# Interface edits in a minibinder against a Hymenobacter YCII-related domain-containing protein

The starting design was an 87-residue minibinder that laid two helices against a YCII-related domain-containing protein from Hymenobacter.

Target sequence: MSLFAYLLQPAGGTLSCPEAAQAEAEILAAHFRHLQRLQVGHLLKLAGVGGQANFGMVLFEAESSAMAEAVMNADPLVSSGCMTAQCVPFQIVLQSMSTQLPNAA

Starting design: SAEEQLKEILEALEFILKELKKARRRIRASGGDKEARYAAAWLSGRFNMLAQRFKKIAERAGAGDLSPELDELMEEFEEIMEEIANQ

Predicted complex (target, then binder):
């Protein structure tokens, strides 16, 4: 098992039209279920949303780069084309002993 | 045109507010609803980004008279997010 990360960024264009915003909301629900599957399988280390940058981050374990890319490509935000991402090996250099995630806001 | 872009942004903000209201209802029912809180965090980032884009376009085009419509949406947004944060 090795550690991998992918960053979710908008796939060009803006969500300036109502249909795009609605479709993204539905895809976000599917994306959350994707993250839950990783969490239940004990592979997910961190997932979060960057505020005004409007990006996501997913940190997880996989047996290989090929398997990590398959996990990324199965993410509904990626497979739908809403976001772009690149999966890269990741190494934690420093980590706090305990981190509480704030409530969504 | 700039005015068309601004009206499209207002429509997108209205849809985001509808989705945030769904998340608020779920969080009212269960404060530990991680899915609803994750969606709210993501949608709030989208709201703020579009609101900033609205302001930039309106300033460049001199179309500041649409600002009251944005102000109404921003007030509603702030009320929803404050409630979610207090749950």
């Amino acid at each position: 098992m090795s550690l991998f990360a992918y960053l979710l960024q908008p796939a060009g264009g803006t969500l300036s039209c109502p249909e795009a915003a609605q479709a993204e909301a539905e895809i976000l629900a599917a994306h959350f279920r994707h993250l839950q599957r990783l969490q239940v399988g004990h592979l997910l280390k961190l997932a979060g949303v960057g505020g005004q940058a409007n990006f996501g981050m997913v940190l997880f374990e996989a047996e290989s780069s090929a398997m990590a890319e398959a996990v990324m490509n199965a993410d509904p935000l990626v497979s739908s084309g809403c976001m772009t991402a690149q999966c890269v090996p990741f190494q934690i250099v420093l980590q706090s002993m305990s981190t509480q995630l704030p409530n969504a806001a | 045109s700039a005015e068309e872009q601004l009206k499209e942004i207002l429509e997108a903000l209205e849809f985001i507010l509808k989705e945030l209201k769904k998340a608020r209802r779920r969080i009212r029912a269960s404060g530990g609803d991680k899915e609803a809180r994750y969606a709210a965090a993501w949608l709030s980032g989208r709201f703020n980004m579009l609101a900033q884009r609205f302001k930039k376009i309106a300033e460049r085009a001199g179309a500041g008279d649409l600002s009251p419509e944005l102000d109404e949406l921003m007030e509603e947004f702030e009320e929803i997010m404050e409630e979610i944060a207090n749950q």

Binder helix 1 ran along target Ser16, Pro18, Ala21 and Ala25. On binder helix 2, Tyr38 and Trp42 met a largely hydrophobic surface around target Leu28, Phe32 and Val49, and binder Arg46 formed a salt bridge with target Glu24.

All structures and binding outcomes here were computed, not measured. Each variant was made from the incumbent, the best design up to that point, and compared with it.

## E11G/M49Q

The E11G/M49Q variant was predicted to bind far more tightly than the starting design and became the incumbent. Binder Met49 had lacked a stable partner, whereas the glutamine amide hydrogen-bonded to target Asn54. Binder Gly11 gave up most of the glutamate's packing against target Pro18. Elsewhere, binder Glu8 and Ala12 reached target Cys17, and binder Arg53 bonded to the target Thr14 backbone. Neither edit could be credited alone.

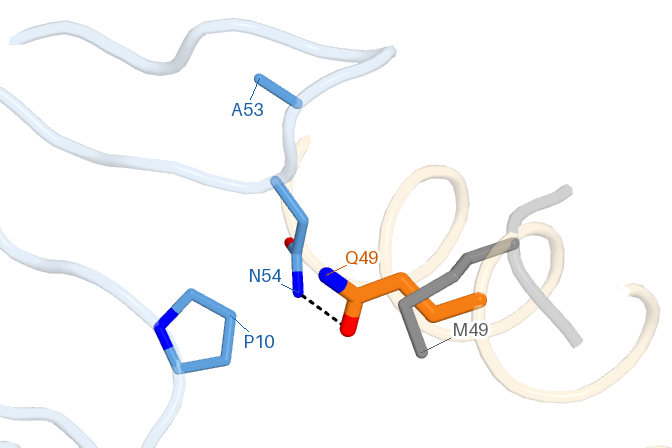
M49Q near target Pro10, Ala53 and Asn54, with the old side chain gray, the new one orange and target residues blue. Dashes in these pictures mark polar contacts in a single prediction; the discussion ignores those that don't recur across predictions.

## E35F/R53H

Introducing E35F/R53H was predicted to lower binding sharply. Binder Phe35 extended the glutamate's contact with target Phe32 to Leu35 and Gln36. Binder His53, however, lost the arginine's hydrogen bonds to target Thr14 and Ser16 and rested against target Pro18 in a shifted pose. Histidine may have lacked the necessary reach, although the two edits were not separated.

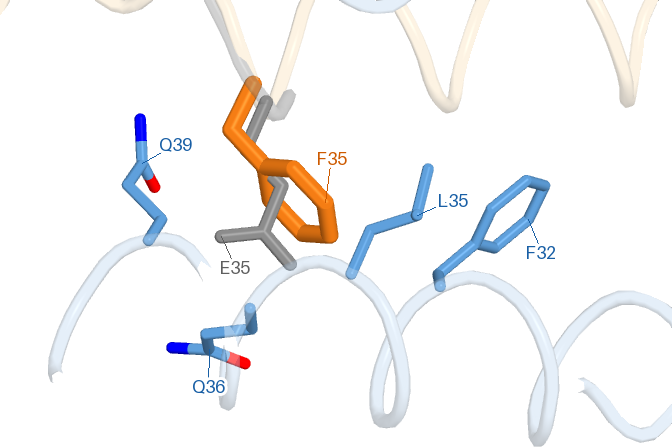
E35F near target Phe32, Leu35, Gln36 and Gln39, with the old binder laid onto the new pose.

## A12D

Given A12D, the variant was expected to fall far short of the incumbent in binding. Binder Ala12 had nestled against target Cys17; aspartate only grazed target Leu15, and binder Glu8 also lost target Cys17. A carboxylate, costly to strip of water, probably fitted this close approach poorly.

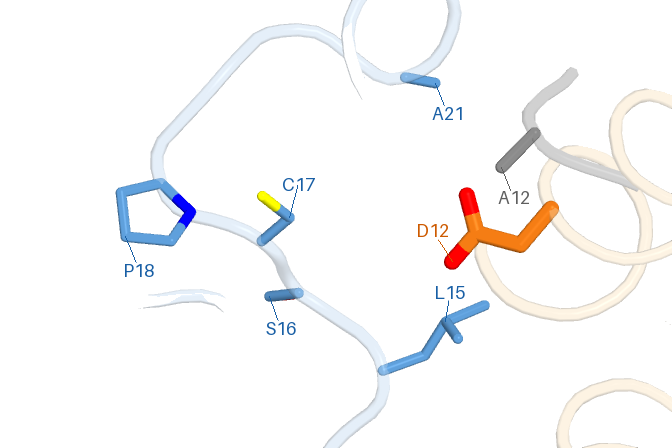
A12D beside target Leu15, Ser16, Cys17, Pro18 and Ala21.

## A41G/R53K

A41G/R53K produced roughly equivalent predicted binding and was not carried forward. Binder Gly41 lost most of the alanine's contact with target Val49. Binder Lys53 kept the hydrogen bond to target Ser16 but not that to Thr14, suggesting that another long, cationic donor could partly replace arginine. A new bond from binder Asn48 to target Gln52 may have offset the losses.

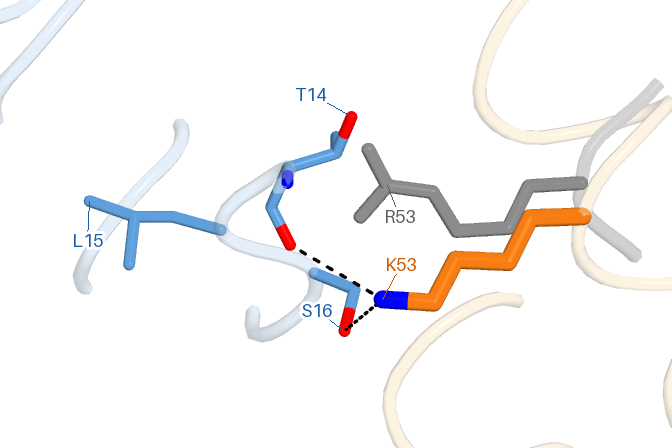
R53K beside target Thr14, Leu15 and Ser16.

## R53I

The R53I variant was predicted to bind less tightly than the incumbent. The isoleucine side chain could not reproduce the hydrogen bonds to target Thr14 and Ser16, and it lay against target Gln22 and Ala25 as the binder moved. A long polar residue here apparently helped to hold the pose.

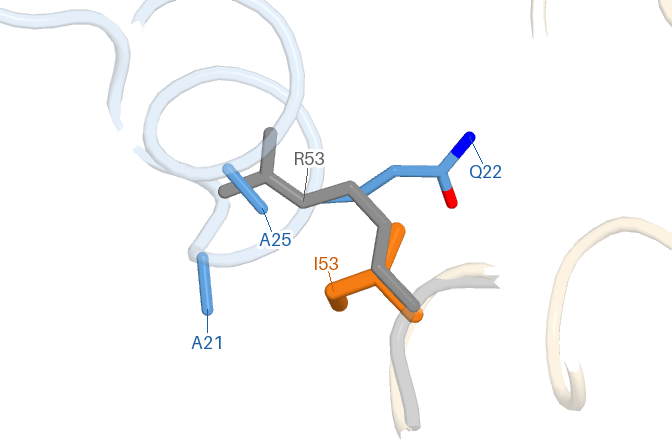
R53I near target Ala21, Gln22 and Ala25, with the old binder superposed on the new pose.

## R46T

Introducing R46T lowered computed binding. Binder Arg46 had formed a salt bridge with target Glu24; threonine still touched that residue and hydrogen-bonded to it. The neutral hydroxyl was probably an incomplete substitute for a complementary charge.

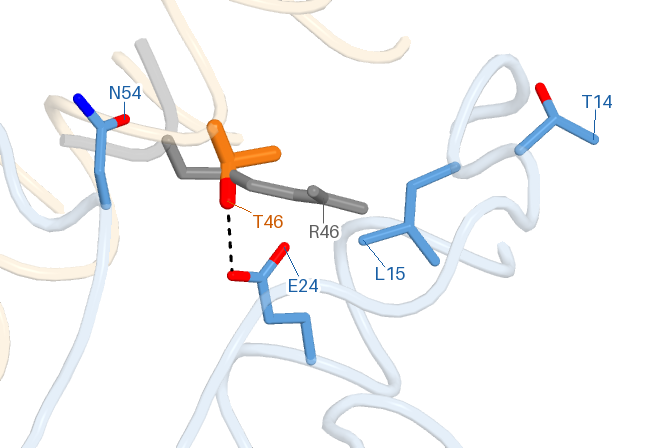
R46T among target Thr14, Leu15, Glu24 and Asn54.

## Q49Y

With Q49Y, the variant was expected to bind far less well than the incumbent. Tyrosine lost the glutamine's hydrogen bond and packing with target Asn54 and merely brushed target Thr14. Binder helix 1 also lost contacts with target Cys17 and Ala25. A flexible amide seemed better matched to the asparagine than a bulky ring.

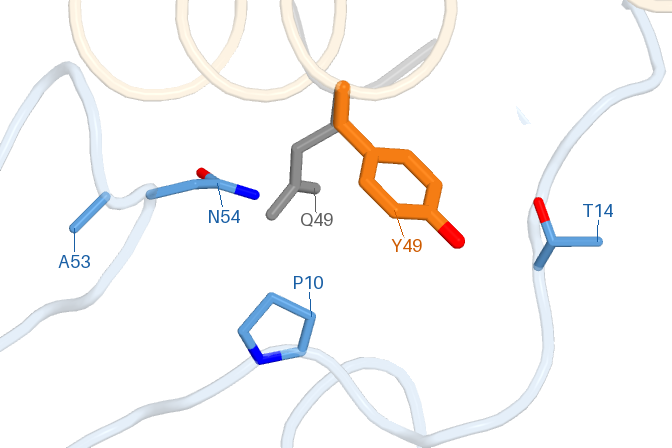
Q49Y near target Pro10, Thr14, Ala53 and Asn54.

## W42V

W42V produced much looser predicted binding than the incumbent. Binder Trp42 had filled a pocket lined by target Leu8, Leu28, Val49, Phe55, Gly56, Leu77 and Met83. The variant could not be placed reliably, so its contacts were unknown; valine was presumably too small to anchor the helix.

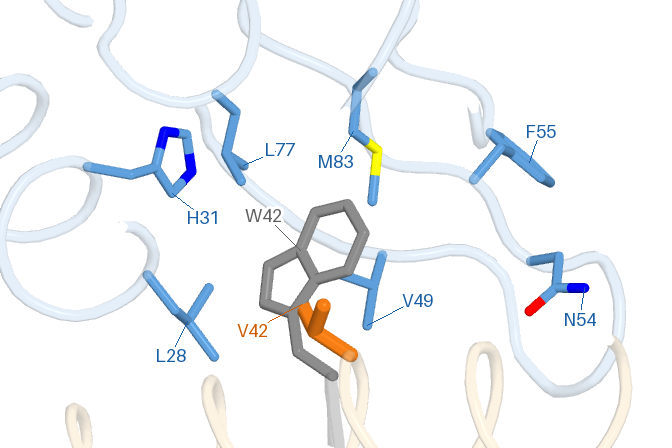
W42V with target residues including Leu28, Val49, Phe55, Leu77 and Met83.

## I9L

The I9L variant was predicted to bind about as well as the incumbent, which was retained. Leucine lay against target Ser16, which isoleucine had only skimmed in the incumbent, while binder Arg53 lost its bond to the target Thr14 backbone. Either aliphatic isomer appeared acceptable.

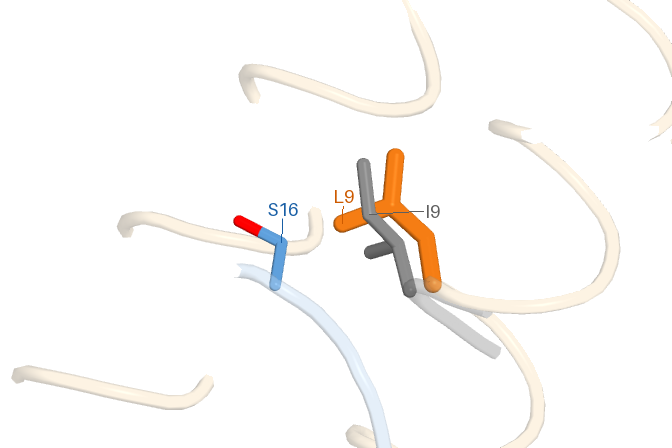
I9L beside target Ser16.

## W42Y

Introducing W42Y raised predicted binding, and this variant became the incumbent. Tyrosine retained packing with target Leu28, Leu77 and Met83, gave up the tryptophan's other contacts, and added a hydrogen bond to target Glu24. Binder Tyr38 also reached target Leu28. The phenol probably suited a hydrophobic pocket with an acidic residue at its edge.

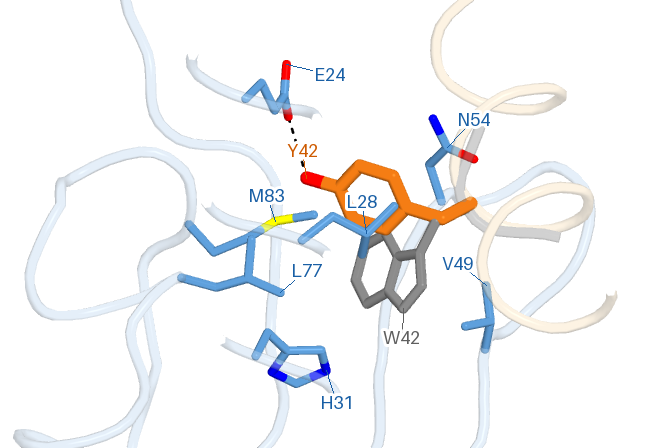
W42Y with target residues including Glu24, Leu28, Val49, Leu77 and Met83.

## A12G

Given A12G, binding was expected to fall well below that of the incumbent. Without the methyl group that had touched target Cys17, binder position 12 made no persistent contact, and binder Glu8, Phe15 and Arg53 each lost an interaction. Both the missing packing and glycine's poor helix propensity could have contributed.

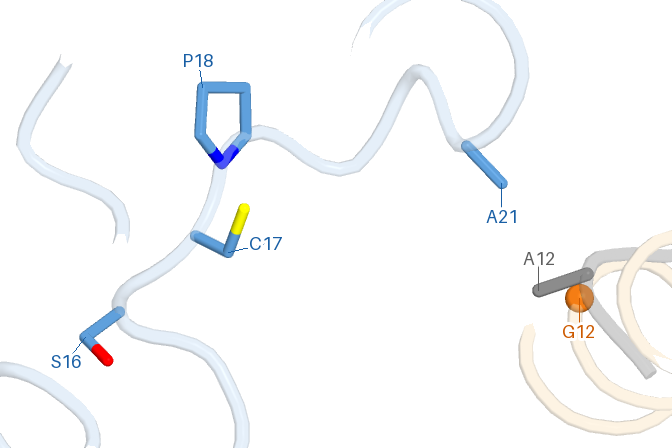
A12G beside target Ser16, Cys17, Pro18 and Ala21.

## F15M

F15M gave much weaker modelled binding than the incumbent. Binder Phe15 had covered Ala21, Gln22 and Ala25 on a target helix; methionine exchanged target Ala25 for Pro18, and binder Arg53 lost its bond to target Ser16. A rigid, flat ring probably covered the small alanine side chains better than a flexible chain did.

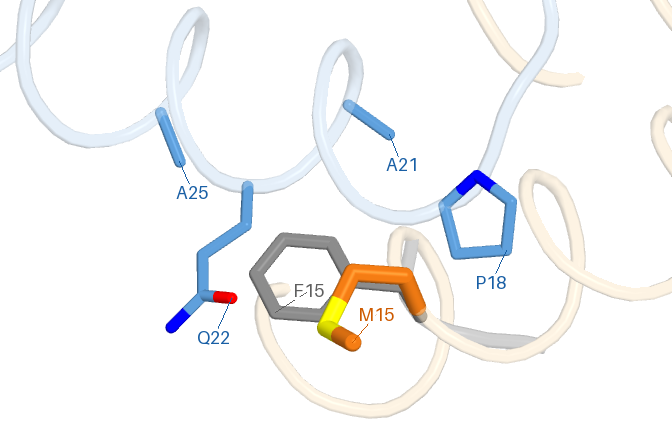
F15M against target Pro18, Ala21, Gln22 and Ala25.

## A41V

The A41V variant was predicted to bind more tightly and became the incumbent. Binder Ala41 had made no lasting contact in the preceding design, whereas valine reached Val49 and Gly50 on a target strand. Binder Tyr38 and Tyr42 gained contacts with target Gly48 and Val49, respectively, suggesting that modest hydrophobic bulk closed a gap.

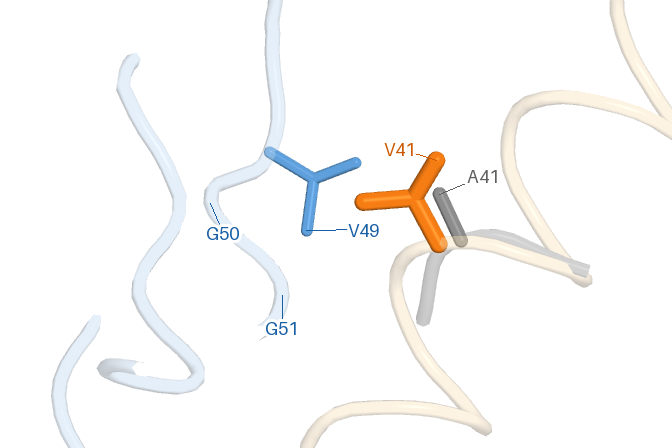
A41V against target Val49, Gly50 and Gly51.

## A12E/I16L

Introducing A12E/I16L was predicted to reduce binding greatly. Binder Ala12 had rested on target Cys17, and binder Ile16 had scarcely reached target Leu15. The variant yielded no dependable binding geometry to compare. By analogy with A12D, the larger, charged glutamate was the likelier cause.

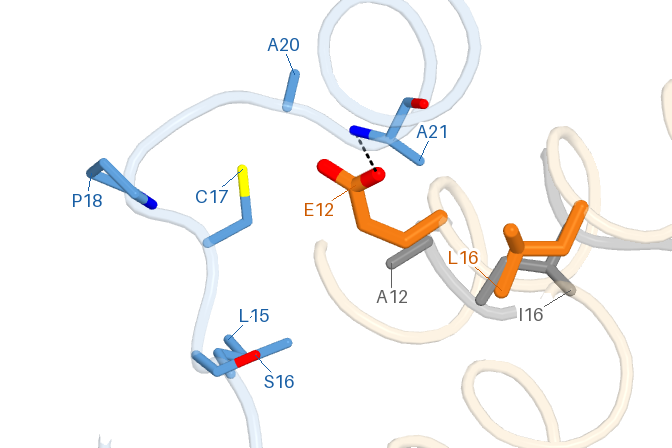
A12E/I16L near target Leu15, Ser16, Cys17, Pro18, Ala20 and Ala21.

## E8G

With E8G, the variant was expected roughly to equal the incumbent in binding and was not adopted. Glutamate's packing against target Cys17 gave way to glancing contacts with target Ser16, Cys17 and Pro18, and binder Val41 lost target Gly50. The side chain at binder position 8 thus appeared dispensable.

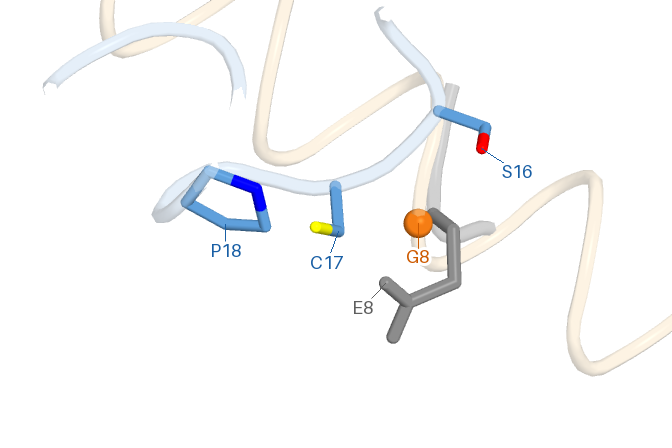
E8G beside target Ser16, Cys17 and Pro18.

## E8Q/I16L

E8Q/I16L produced about the same predicted binding, leaving the incumbent in place. Binder Gln8 preserved the contact with target Cys17, and binder Leu16 remained marginal, near target Leu15 and Ala21. This tolerance of leucine further implicated glutamate in the A12E/I16L result.

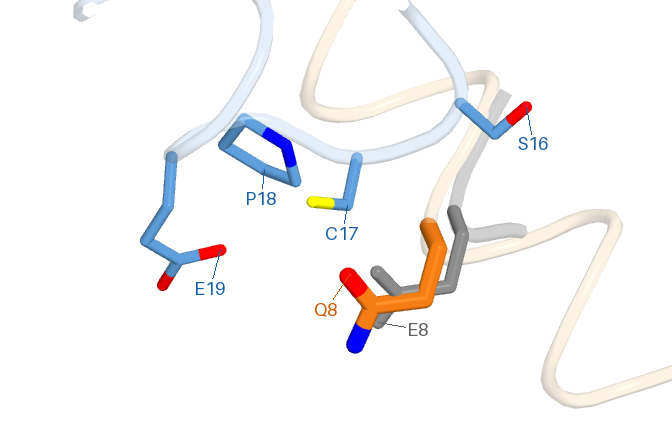
E8Q beside target Ser16, Cys17, Pro18 and Glu19.

## A12R/N48M

The A12R/N48M variant was predicted to bind far less tightly than the incumbent. Binder Arg12 traded alanine's packing on target Cys17 for faint contacts with nearby residues, while binder position 48 hardly engaged target Gln52 before or after. Excess bulk or charge at binder position 12 was the plausible cause, though it was not isolated.

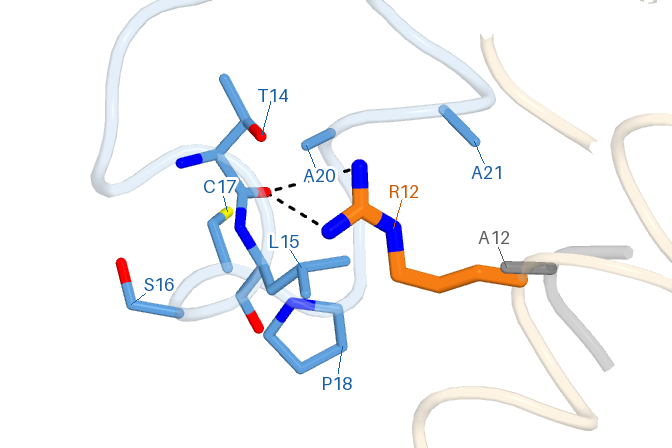
A12R with target residues including Thr14, Leu15, Ser16, Cys17 and Ala21.

## Y42W

Introducing Y42W lowered predicted binding substantially. Tryptophan added contacts with target Asn54, Phe55 and Gly56 but lost the hydrogen bond to target Glu24, and binder Tyr38, Val41 and Leu43 each lost packing. The penalty exceeded the earlier gain from W42Y, perhaps because the larger ring fitted less well beside binder Val41.

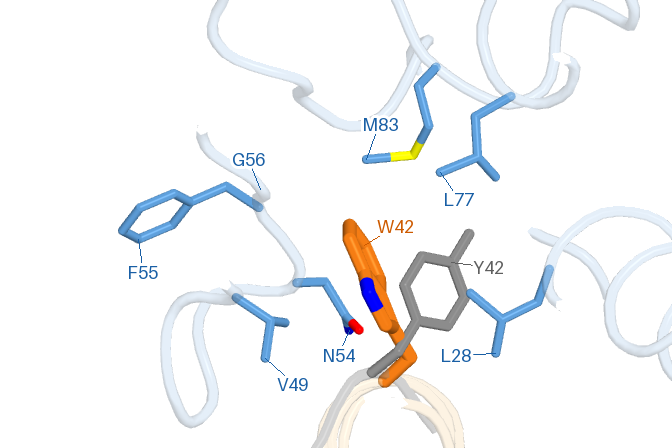
Y42W with target residues including Leu28, Val49, Asn54, Phe55 and Gly56.

## The E11G/A41V/W42Y/M49Q design

The best design overall carried E11G/A41V/W42Y/M49Q. Its interface was modelled with confidence, and it was predicted to bind far more tightly than the starting design.

Final design: SAEEQLKEILGALEFILKELKKARRRIRASGGDKEARYAAVYLSGRFNQLAQRFKKIAERAGAGDLSPELDELMEEFEEIMEEIANQ

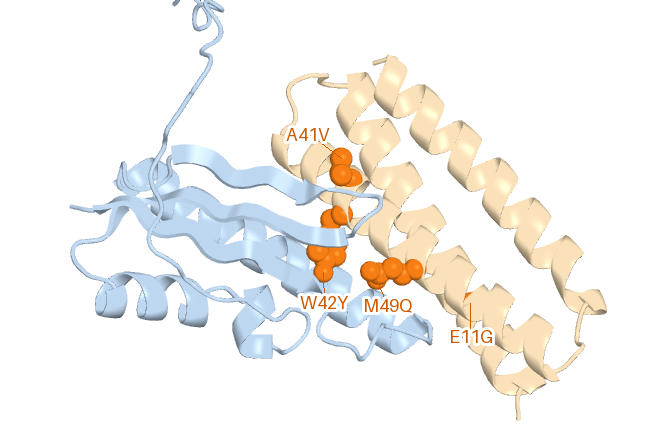
The final complex, with the target pale blue, the binder pale orange and side chains differing from the start as orange spheres.

## What the predictions favored

On binder helix 2, the predictions favored an aromatic anchor at position 42, preferably tyrosine, which combined pocket packing with a hydrogen bond to target Glu24. They also favored valine at binder position 41 against the target strand. The preferred polar residues were binder Arg46 opposite target Glu24, binder Gln49 opposite target Asn54, and a long donor at binder position 53, arginine or possibly lysine, by the target Thr14 loop. Binder Tyr38 packed broadly and binder Gly45 made a backbone hydrogen bond to target Gly51, but neither was varied.

On binder helix 1, they favored alanine at position 12 against target Cys17 and phenylalanine at position 15 over the target helix. Binder positions 8, 9 and 16 tolerated the edits tried, and binder Gly11 was never assessed alone. The binder choices to avoid were glycine or large or charged residues at 12, methionine at 15, a small side chain at 42, loss of the charge at 46, a bulky ring at 49 and a short nonpolar residue at 53.